Biochemist: The target is a phage XkdN-like protein: MDNKKEMVTIEDILRRKEYFAKKSEETKQLYIPSLDGNIEISKPDRMLCLDAIEMEDAVEGDKYFVYEIVKSPNLKSEKLHAEFGCKDNPLDIVDVLKDNPLDIVDVLFEAGEITDIVKIATKFAGFGVVEEIEDLKN

The starting nanobody is: QVQLVESGGGLVQAGGSLRLSCAASGITLSLMVAAWYRQDPGKQRALVARITVRGRLKYDDSVKGRFTISRDNAKNTVHLQMNSLKPEDTAVYYCNARGLPASLAYWGQGTQVTVSS

Backbone model:
Amino acid sequence: MDNKKEMVTIEDILRRKEYFAKKSEETKQLYIPSLDGNIEISKPDRMLCLDAIEMEDAVEGDKYFVYEIVKSPNLKSEKLHAEFGCKDNPLDIVDVLKDNPLDIVDVLFEAGEITDIVKIATKFAGFGVVEEIEDLKN
Amino acid sequence: QVQLVESGGGLVQAGGSLRLSCAASGITLSLMVAAWYRQDPGKQRALVARITVRGRLKYDDSVKGRFTISRDNAKNTVHLQMNSLKPEDTAVYYCNARGLPASLAYWGQGTQVTVSS
Repeated sequence: MDNKKEMVTIEDILRRKEYFAKKSEETKQLYIPSLDGNIEISKPDRMLCLDAIEMEDAVEGDKYFVYEIVKSPNLKSEKLHAEFGCKDNPLDIVDVLKDNPLDIVDVLFEAGEITDIVKIATKFAGFGVVEEIEDLKN
Repeated sequence: QVQLVESGGGLVQAGGSLRLSCAASGITLSLMVAAWYRQDPGKQRALVARITVRGRLKYDDSVKGRFTISRDNAKNTVHLQMNSLKPEDTAVYYCNARGLPASLAYWGQGTQVTVSS
């Protein structure tokens, strides 16, 4: 038997007005084992989630999502891309990837880490957290 | 917990029609990209039709104009209307739903479609 909560009132909402005004600016820190350090992510908005979900290539969608939500370190840094974009080696397969800035995500994160970051970020944005109240237990 | 259940497959003569249905539980299909895939023996699953959260449609060229994917958000189902069936359409058809991350992709058990001459 779940503990029932009270109905939310307009006054409950207004008491928290500052929170609602700033909730989109919330960030979260994540420890990344392959980096042995923390990153900071923003809360993804609805449009970012939809754009990522609807990319034809789901793997690119995950990379795009991570690329956009990671705020520290700055994955869009020109210095970072230049250092990992050493693409003049004719025997280096990295040359095939030089036109896709999202590939920095594959360089920095393991496949499982990318998956975990996306899961944490979608939960941070409120996906999968709403529960139905079971009426038949009355 | 999450379950996708296909129905509507079977044996049909060439030129006939079938309607595949996929009922979801434990997930909300209106928040996901839903699709139908087919699998031929010894091959990887191939996309047949896809409908995005925002309702954009994609079809494999071989089925364009003959198959229609649709979603019923109220019933939490996705459908594949298969018209003008050909023997080449014979395969196991799978319902698929995915969100973020890509590893949160769900599959049904598959339904056999057999089109006889």

How does it sit?

Structural biologist: All structures and binding outcomes here are computed, not measured. Numbering is sequential along each chain, not an antibody scheme.

CDR2 faces an acidic patch, where binder R54, R56 and K58 form salt bridges among target D51, E54 and E56. From CDR1, V33 rests against target I53 and E54. In CDR3, R98 hydrogen-bonds to the target backbone, L100 nestles among target C49, A52, I53, F65, V118 and T122, and P101 lies against target T115, V118 and K119.

Biochemist: In the first trial, does R50H+R54Y+R98L weaken binding?

Structural biologist: Yes, it is predicted to. Binder Y54 hydrogen-bonds to target D51 but loses arginine's salt bridges, and L98 cannot reproduce the hydrogen bonds to the backbone of target I53 and M55. H50 finds no steady partner, and binder V33 loses its packing. The missing polar contacts are a plausible cause.

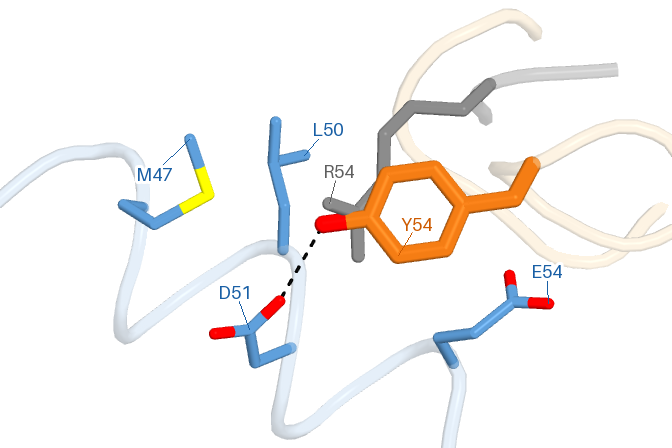
R54Y near target M47, L50, D51 and E54, with the old side chain gray, the new one orange and target residues blue. In every panel, a dashed line is a polar contact in that particular model; the discussion ignores those that don't recur across predictions.

Biochemist: What is the expected effect of V33Y+V53H+R98F?

Structural biologist: It should diminish binding greatly. The valines lay against target L50, I53 and E54, while R98 held the target backbone. Rings might crowd that area, but the variant has no reliable placement to show it.

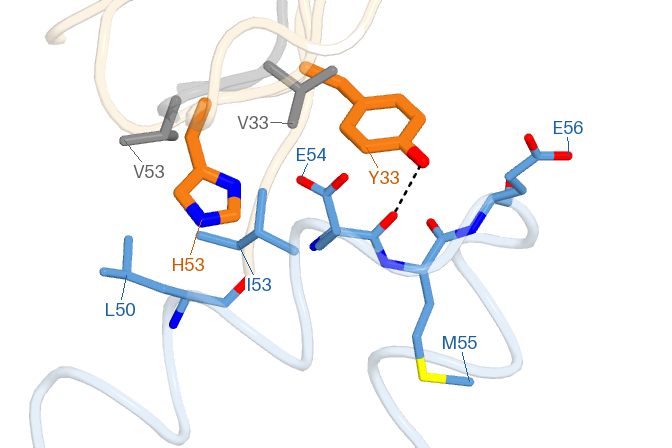
V33Y and V53H near target L50, I53, E54, M55 and E56.

Biochemist: Is binding gained or reduced with T28S+T52K?

Structural biologist: Gained, in the prediction, so this becomes the baseline. Binder T52 hydrogen-bonded to target E54; lysine bonds to that residue's backbone and adds a salt bridge to target E56. Position 28 has no steady contact either way, so the positive charge beside the acidic patch is the likelier contributor.

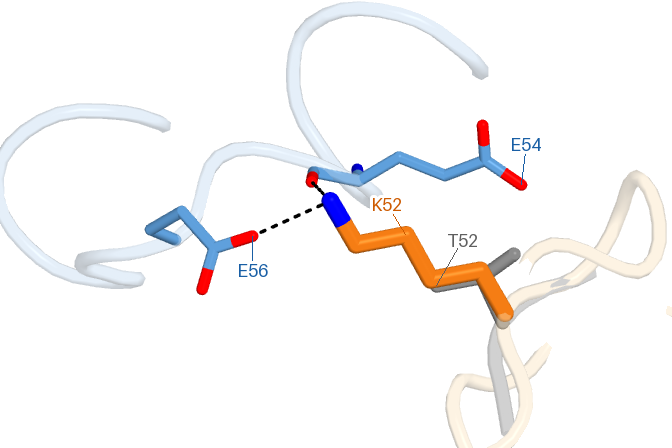
T52K beside target E54 and E56.

Biochemist: Does V33L+S103R hold the target more tightly?

Structural biologist: Seemingly not; its modelled grip loosens. Binder V33 packed against target I53 and E54, whereas leucine only grazes I53, suggesting that the longer side chain fits poorly. Binder S103 brushed target T115 and K119, and arginine merely brushes T115.

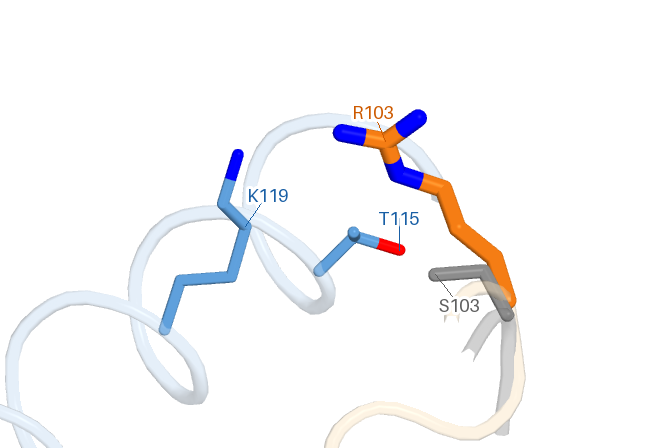
S103R near target T115 and K119.

Biochemist: Is L100I+S103H favourable or unfavourable for binding?

Structural biologist: Strongly unfavourable, as computed, with no trustworthy bound arrangement. Binder S103 was peripheral, but L100 filled the hydrophobic hollow around target I53, F65 and V118. Isoleucine branches closer to the backbone and may fit badly there, though the histidine could also be responsible.

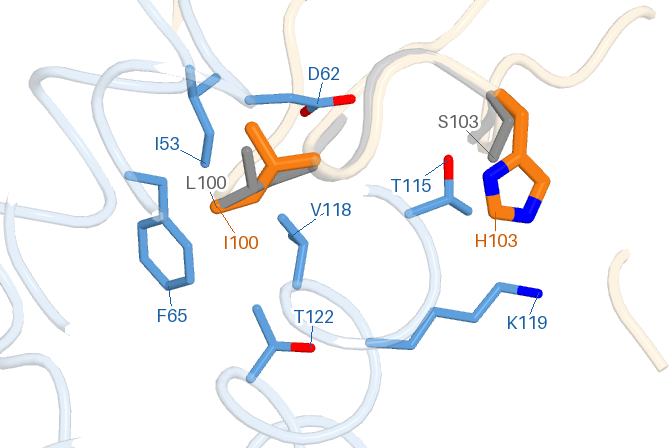
L100I and S103H among target I53, F65, T115, V118 and K119.

Biochemist: Does binding rise after R54I+L100V+P101D?

Structural biologist: No, predicted binding falls sharply, and the new contacts are uncertain. Chemically, I54 cannot keep the salt bridges to target D51 and E54, V100 has less reach into the hollow, and D101 puts a charge where proline met target V118. Any of these could matter.

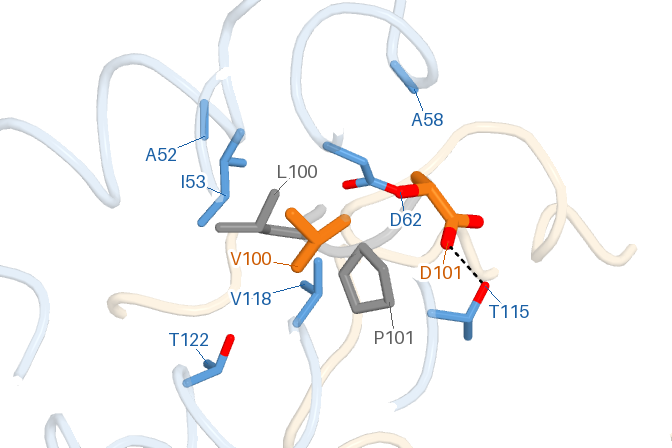
L100V and P101D near target I53, D62, T115, V118 and T122.

Biochemist: Does V53K+A102W weaken binding?

Structural biologist: Yes, severely in the prediction, which cannot place the nanobody with confidence. Binder V53 lay against target L50 and E54. A102 sat against target A58 and V59 with its backbone bonded to D62, so there may be little room for tryptophan.

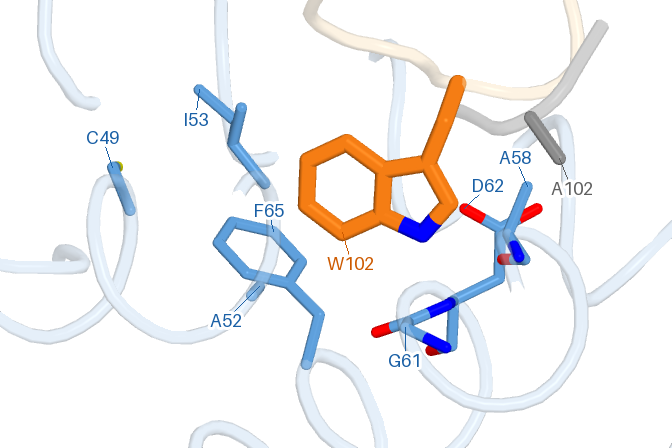
A102W near target I53, A58, G61, D62 and F65.

Biochemist: What should R50K+S103G do to binding?

Structural biologist: It is expected to diminish it. Lysine keeps the salt bridge that binder R50 makes to target E56 in this baseline. Glycine gives up serine's light touch on target T115 and K119, and binder A102 slips off target V59. These small changes do not clearly explain the drop.

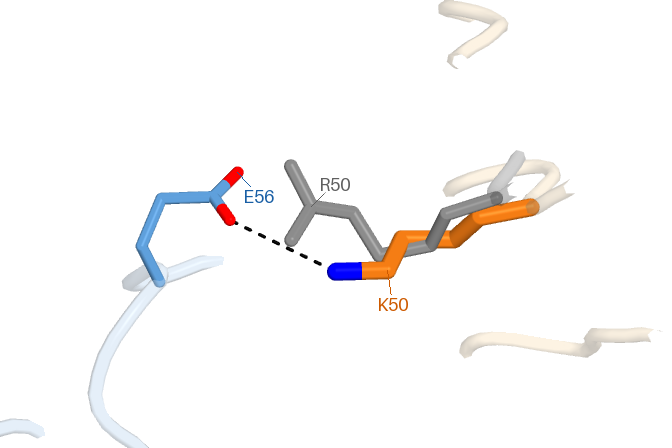
R50K beside target E56.

Biochemist: Is binding gained or reduced with V33T+K52V+V53P?

Structural biologist: Gained, as modelled, and these swaps join the baseline. Binder T33, about valine's size, trades packing for a hydrogen bond to the backbone of target I53. P53 loses valine's backbone bond to target E54 but extends its packing to I53. V52 still rests on target E54, whose backbone now bonds to binder R56.

The salt bridges from binder positions 50 and 52 to target E56 disappear, so a closer fit may outweigh those charge pairs. No swap can take the credit alone.

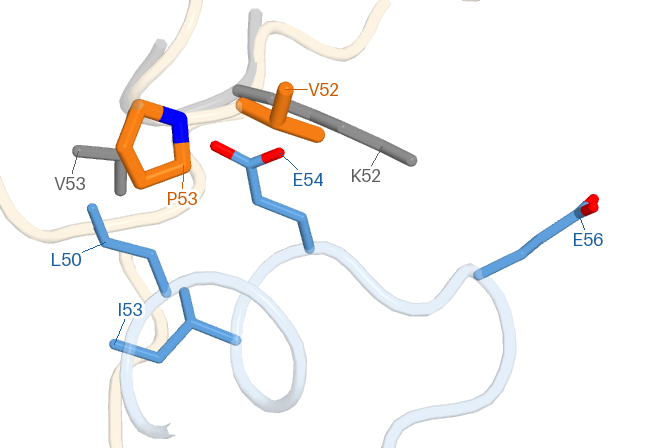
V53P and K52V near target L50, I53, E54 and E56.

Biochemist: Does M32K+R50Y hold on more tightly?

Structural biologist: Seemingly not; its computed grip stays similar, and the baseline stands. Before and after, binder position 32 only skims target I53, and position 50 skims target E56. Binder R98 loses its bond to the backbone of target I53 without apparent cost.

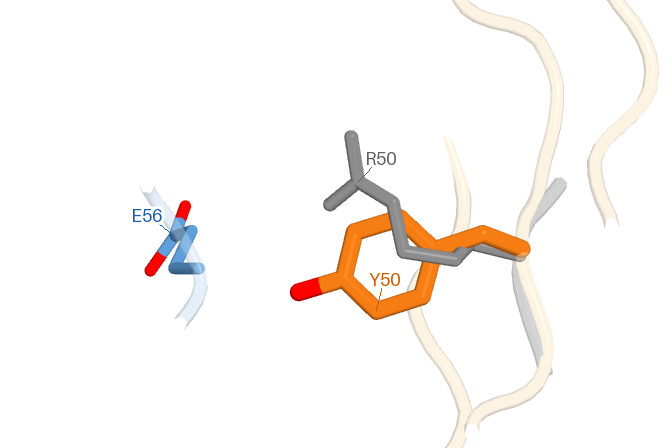
R50Y beside target E56.

Biochemist: State whether R50M+P53L is favourable or unfavourable.

Structural biologist: Unfavourable for predicted binding, although the contacts do not show why. Binder M50 packs against target E56, which arginine only grazed. L53 keeps proline's packing partners and restores a backbone bond to target E54, while binder S103 gains bonds to target D62. Perhaps proline's rigidity helps shape the loop.

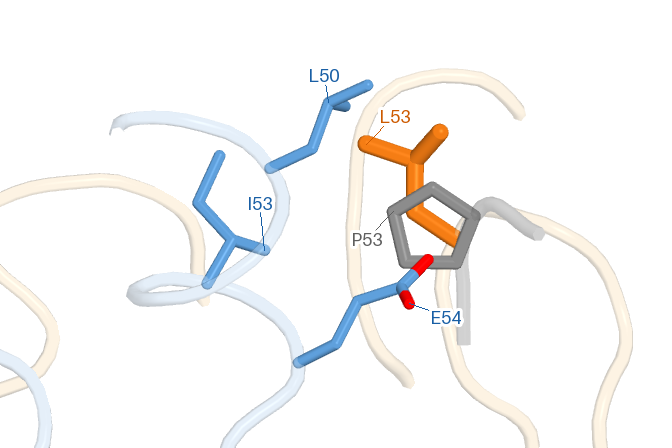
P53L near target L50, I53 and E54.

Biochemist: Does binding rise after L31R+R98I+L104I?

Structural biologist: No, it is predicted to fall steeply, leaving no dependable complex. Binder L31 lightly touched target R46, L50, I53 and F127, a largely hydrophobic patch whose positive charge could repel arginine. I98 cannot make R98's hydrogen bonds to the target backbone. L104 had no steady contact to lose.

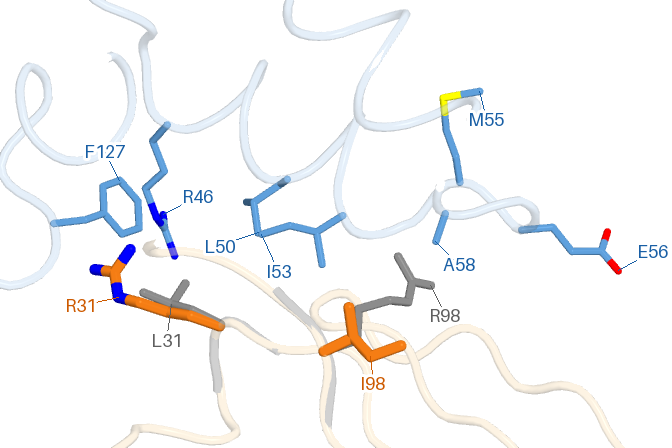
R98I and L31R laid onto the earlier design's pose, near target R46, I53, M55, A58 and F127.

Biochemist: Does R54H+L100G weaken binding?

Structural biologist: Yes, the computed loss is large, and the binding geometry is unresolved. Histidine, shorter and mostly neutral, is probably a poor substitute for arginine against target D51 and E54. Glycine leaves no side chain for the hollow that L100 occupied.

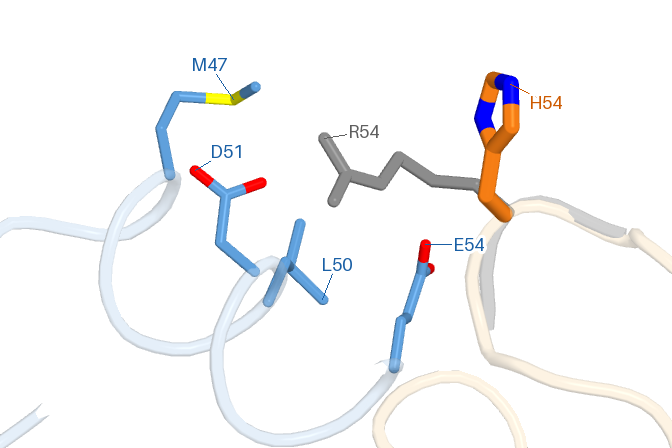
R54H laid onto the earlier design's pose, near target M47, L50, D51 and E54.

Biochemist: Briefly, what effect is expected from V52L+R54I?

Structural biologist: Binding is expected to diminish greatly, again without a convincing placement. Both old residues touched target E54, and R54 also paired with target D51. Here binder L100 is intact, which adds to the suspicion that the arginine matters, though a larger residue at 52 may contribute.

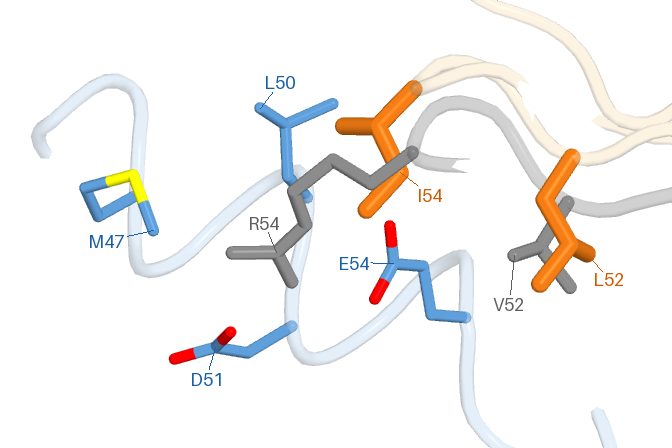
R54I and V52L near target M47, L50, D51 and E54.

Biochemist: Is binding gained or reduced with L31F+S103T?

Structural biologist: Gained, by prediction, making this the baseline. Where leucine made only glancing contact, binder F31 settles against target R46, C49, L50, I53 and F127; a broad ring seems to suit that surface. Unlike the loosely engaged serine, T103 packs against target A58 and V59 and bonds to D62 through both backbone and hydroxyl. Binder L104 also meets target T115. Either swap, or both, could supply the gain.

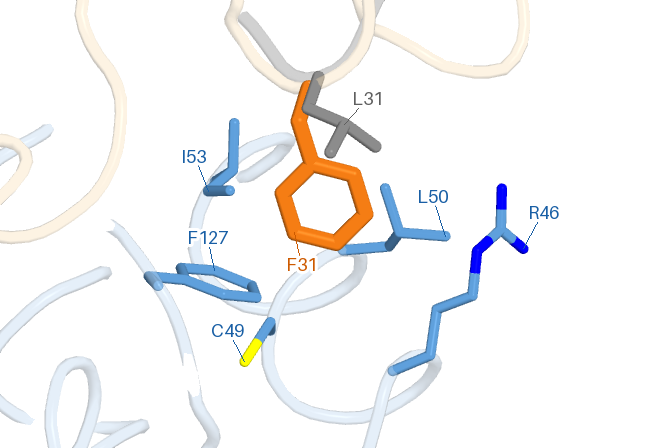
L31F among target R46, C49, L50, I53 and F127.

Biochemist: Does M32I+L104F hold the target more tightly?

Structural biologist: Seemingly not; its predicted grip loosens. Binder position 32 still only grazes target I53. F104 loses leucine's contact with target T115, and neighbouring T103 loses its packing and its backbone bond to target D62, suggesting a shift in this part of CDR3.

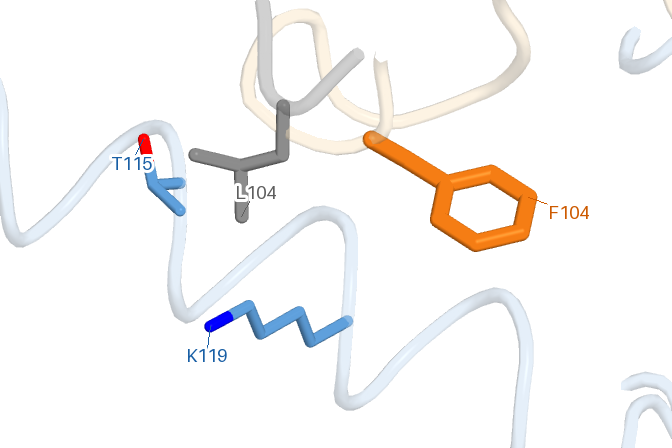
L104F near target T115 and K119.

Biochemist: Is V52T+P53V+T103P favourable or unfavourable?

Structural biologist: Strongly unfavourable, as modelled. Binder positions 52 and 53 recover their starting residues and hydrogen bonds to target E54, but lose proline's packing against target I53. P103 has neither a hydroxyl nor a backbone NH, and only brushes target D62 and T115. Both loops may contribute to the loss.

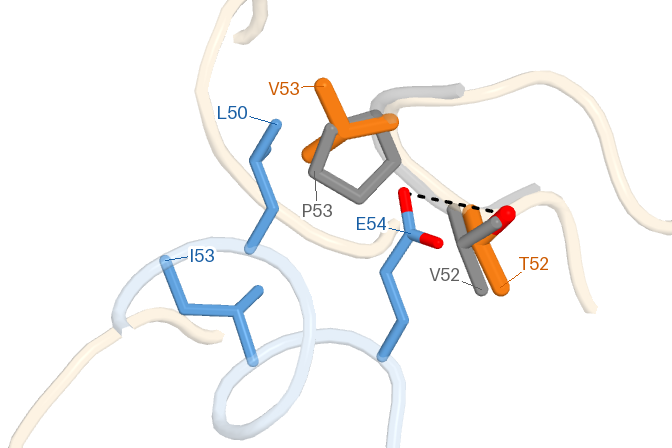
P53V and V52T near target L50, I53 and E54.

Biochemist: Does binding rise after K58I+A102D+L104P?

Structural biologist: No, computed binding falls a long way, and no clear bound structure emerges. I58 cannot keep lysine's salt bridge to target E56. D102 would put an acid beside target D62, and proline could distort the loop where L104 met target T115.

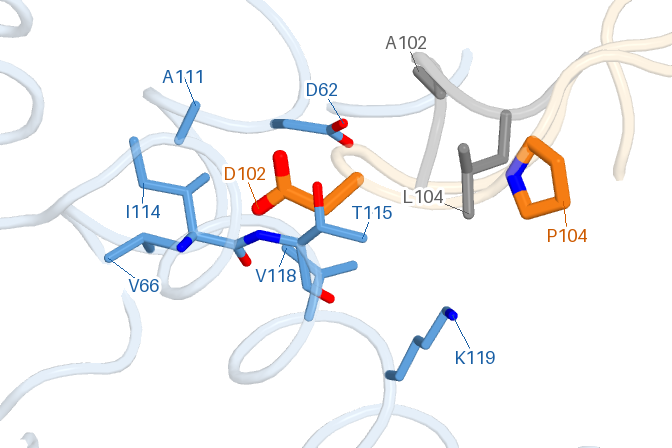
A102D and L104P laid onto the earlier design's pose, near target D62, T115, V118 and K119.

Biochemist: Which design is best overall?

Structural biologist: The one carrying T28S+L31F+V33T+T52V+V53P+S103T. It is predicted to bind far better than the start, with a confidently modelled interface. Its sequence is: QVQLVESGGGLVQAGGSLRLSCAASGISLSFMTAAWYRQDPGKQRALVARIVPRGRLKYDDSVKGRFTISRDNAKNTVHLQMNSLKPEDTAVYYCNARGLPATLAYWGQGTQVTVSS

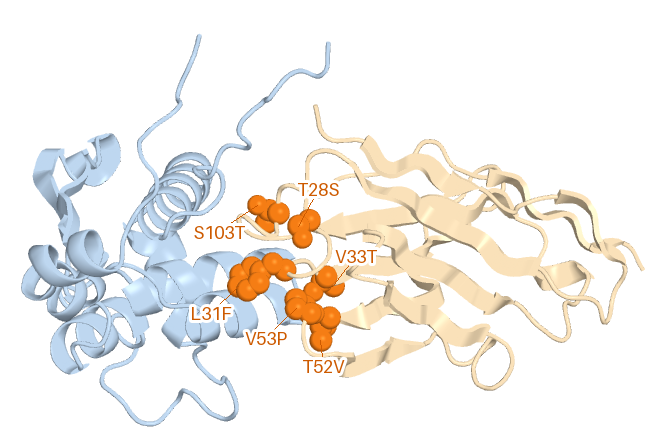
The final complex, with the target pale blue, the binder pale orange and side chains that differ from the start as orange spheres.

Biochemist: What does this target want from a binder?

Structural biologist: The predictions favor positive charges facing the acidic patch, with binder R54 at target D51 and E54 and binder K58 at target E56, plus R98 bonding to the target backbone. Alongside these, they favor well-fitted hydrophobic side chains: an aromatic ring at binder position 31, valine and proline at 52 and 53, leucine in the hollow at 100 and proline at 101. Small residues complete the interface, with threonines at 33 and 103 supplying hydrogen bonds and alanine at 102 sitting close to target D62.

They argue against replacing binder R54, R98 or L100, adding bulk at 33 or 102, or putting acids at 101 or 102 and prolines at 103 or 104. Because every trial combines swaps, each of these single-position preferences remains an inference.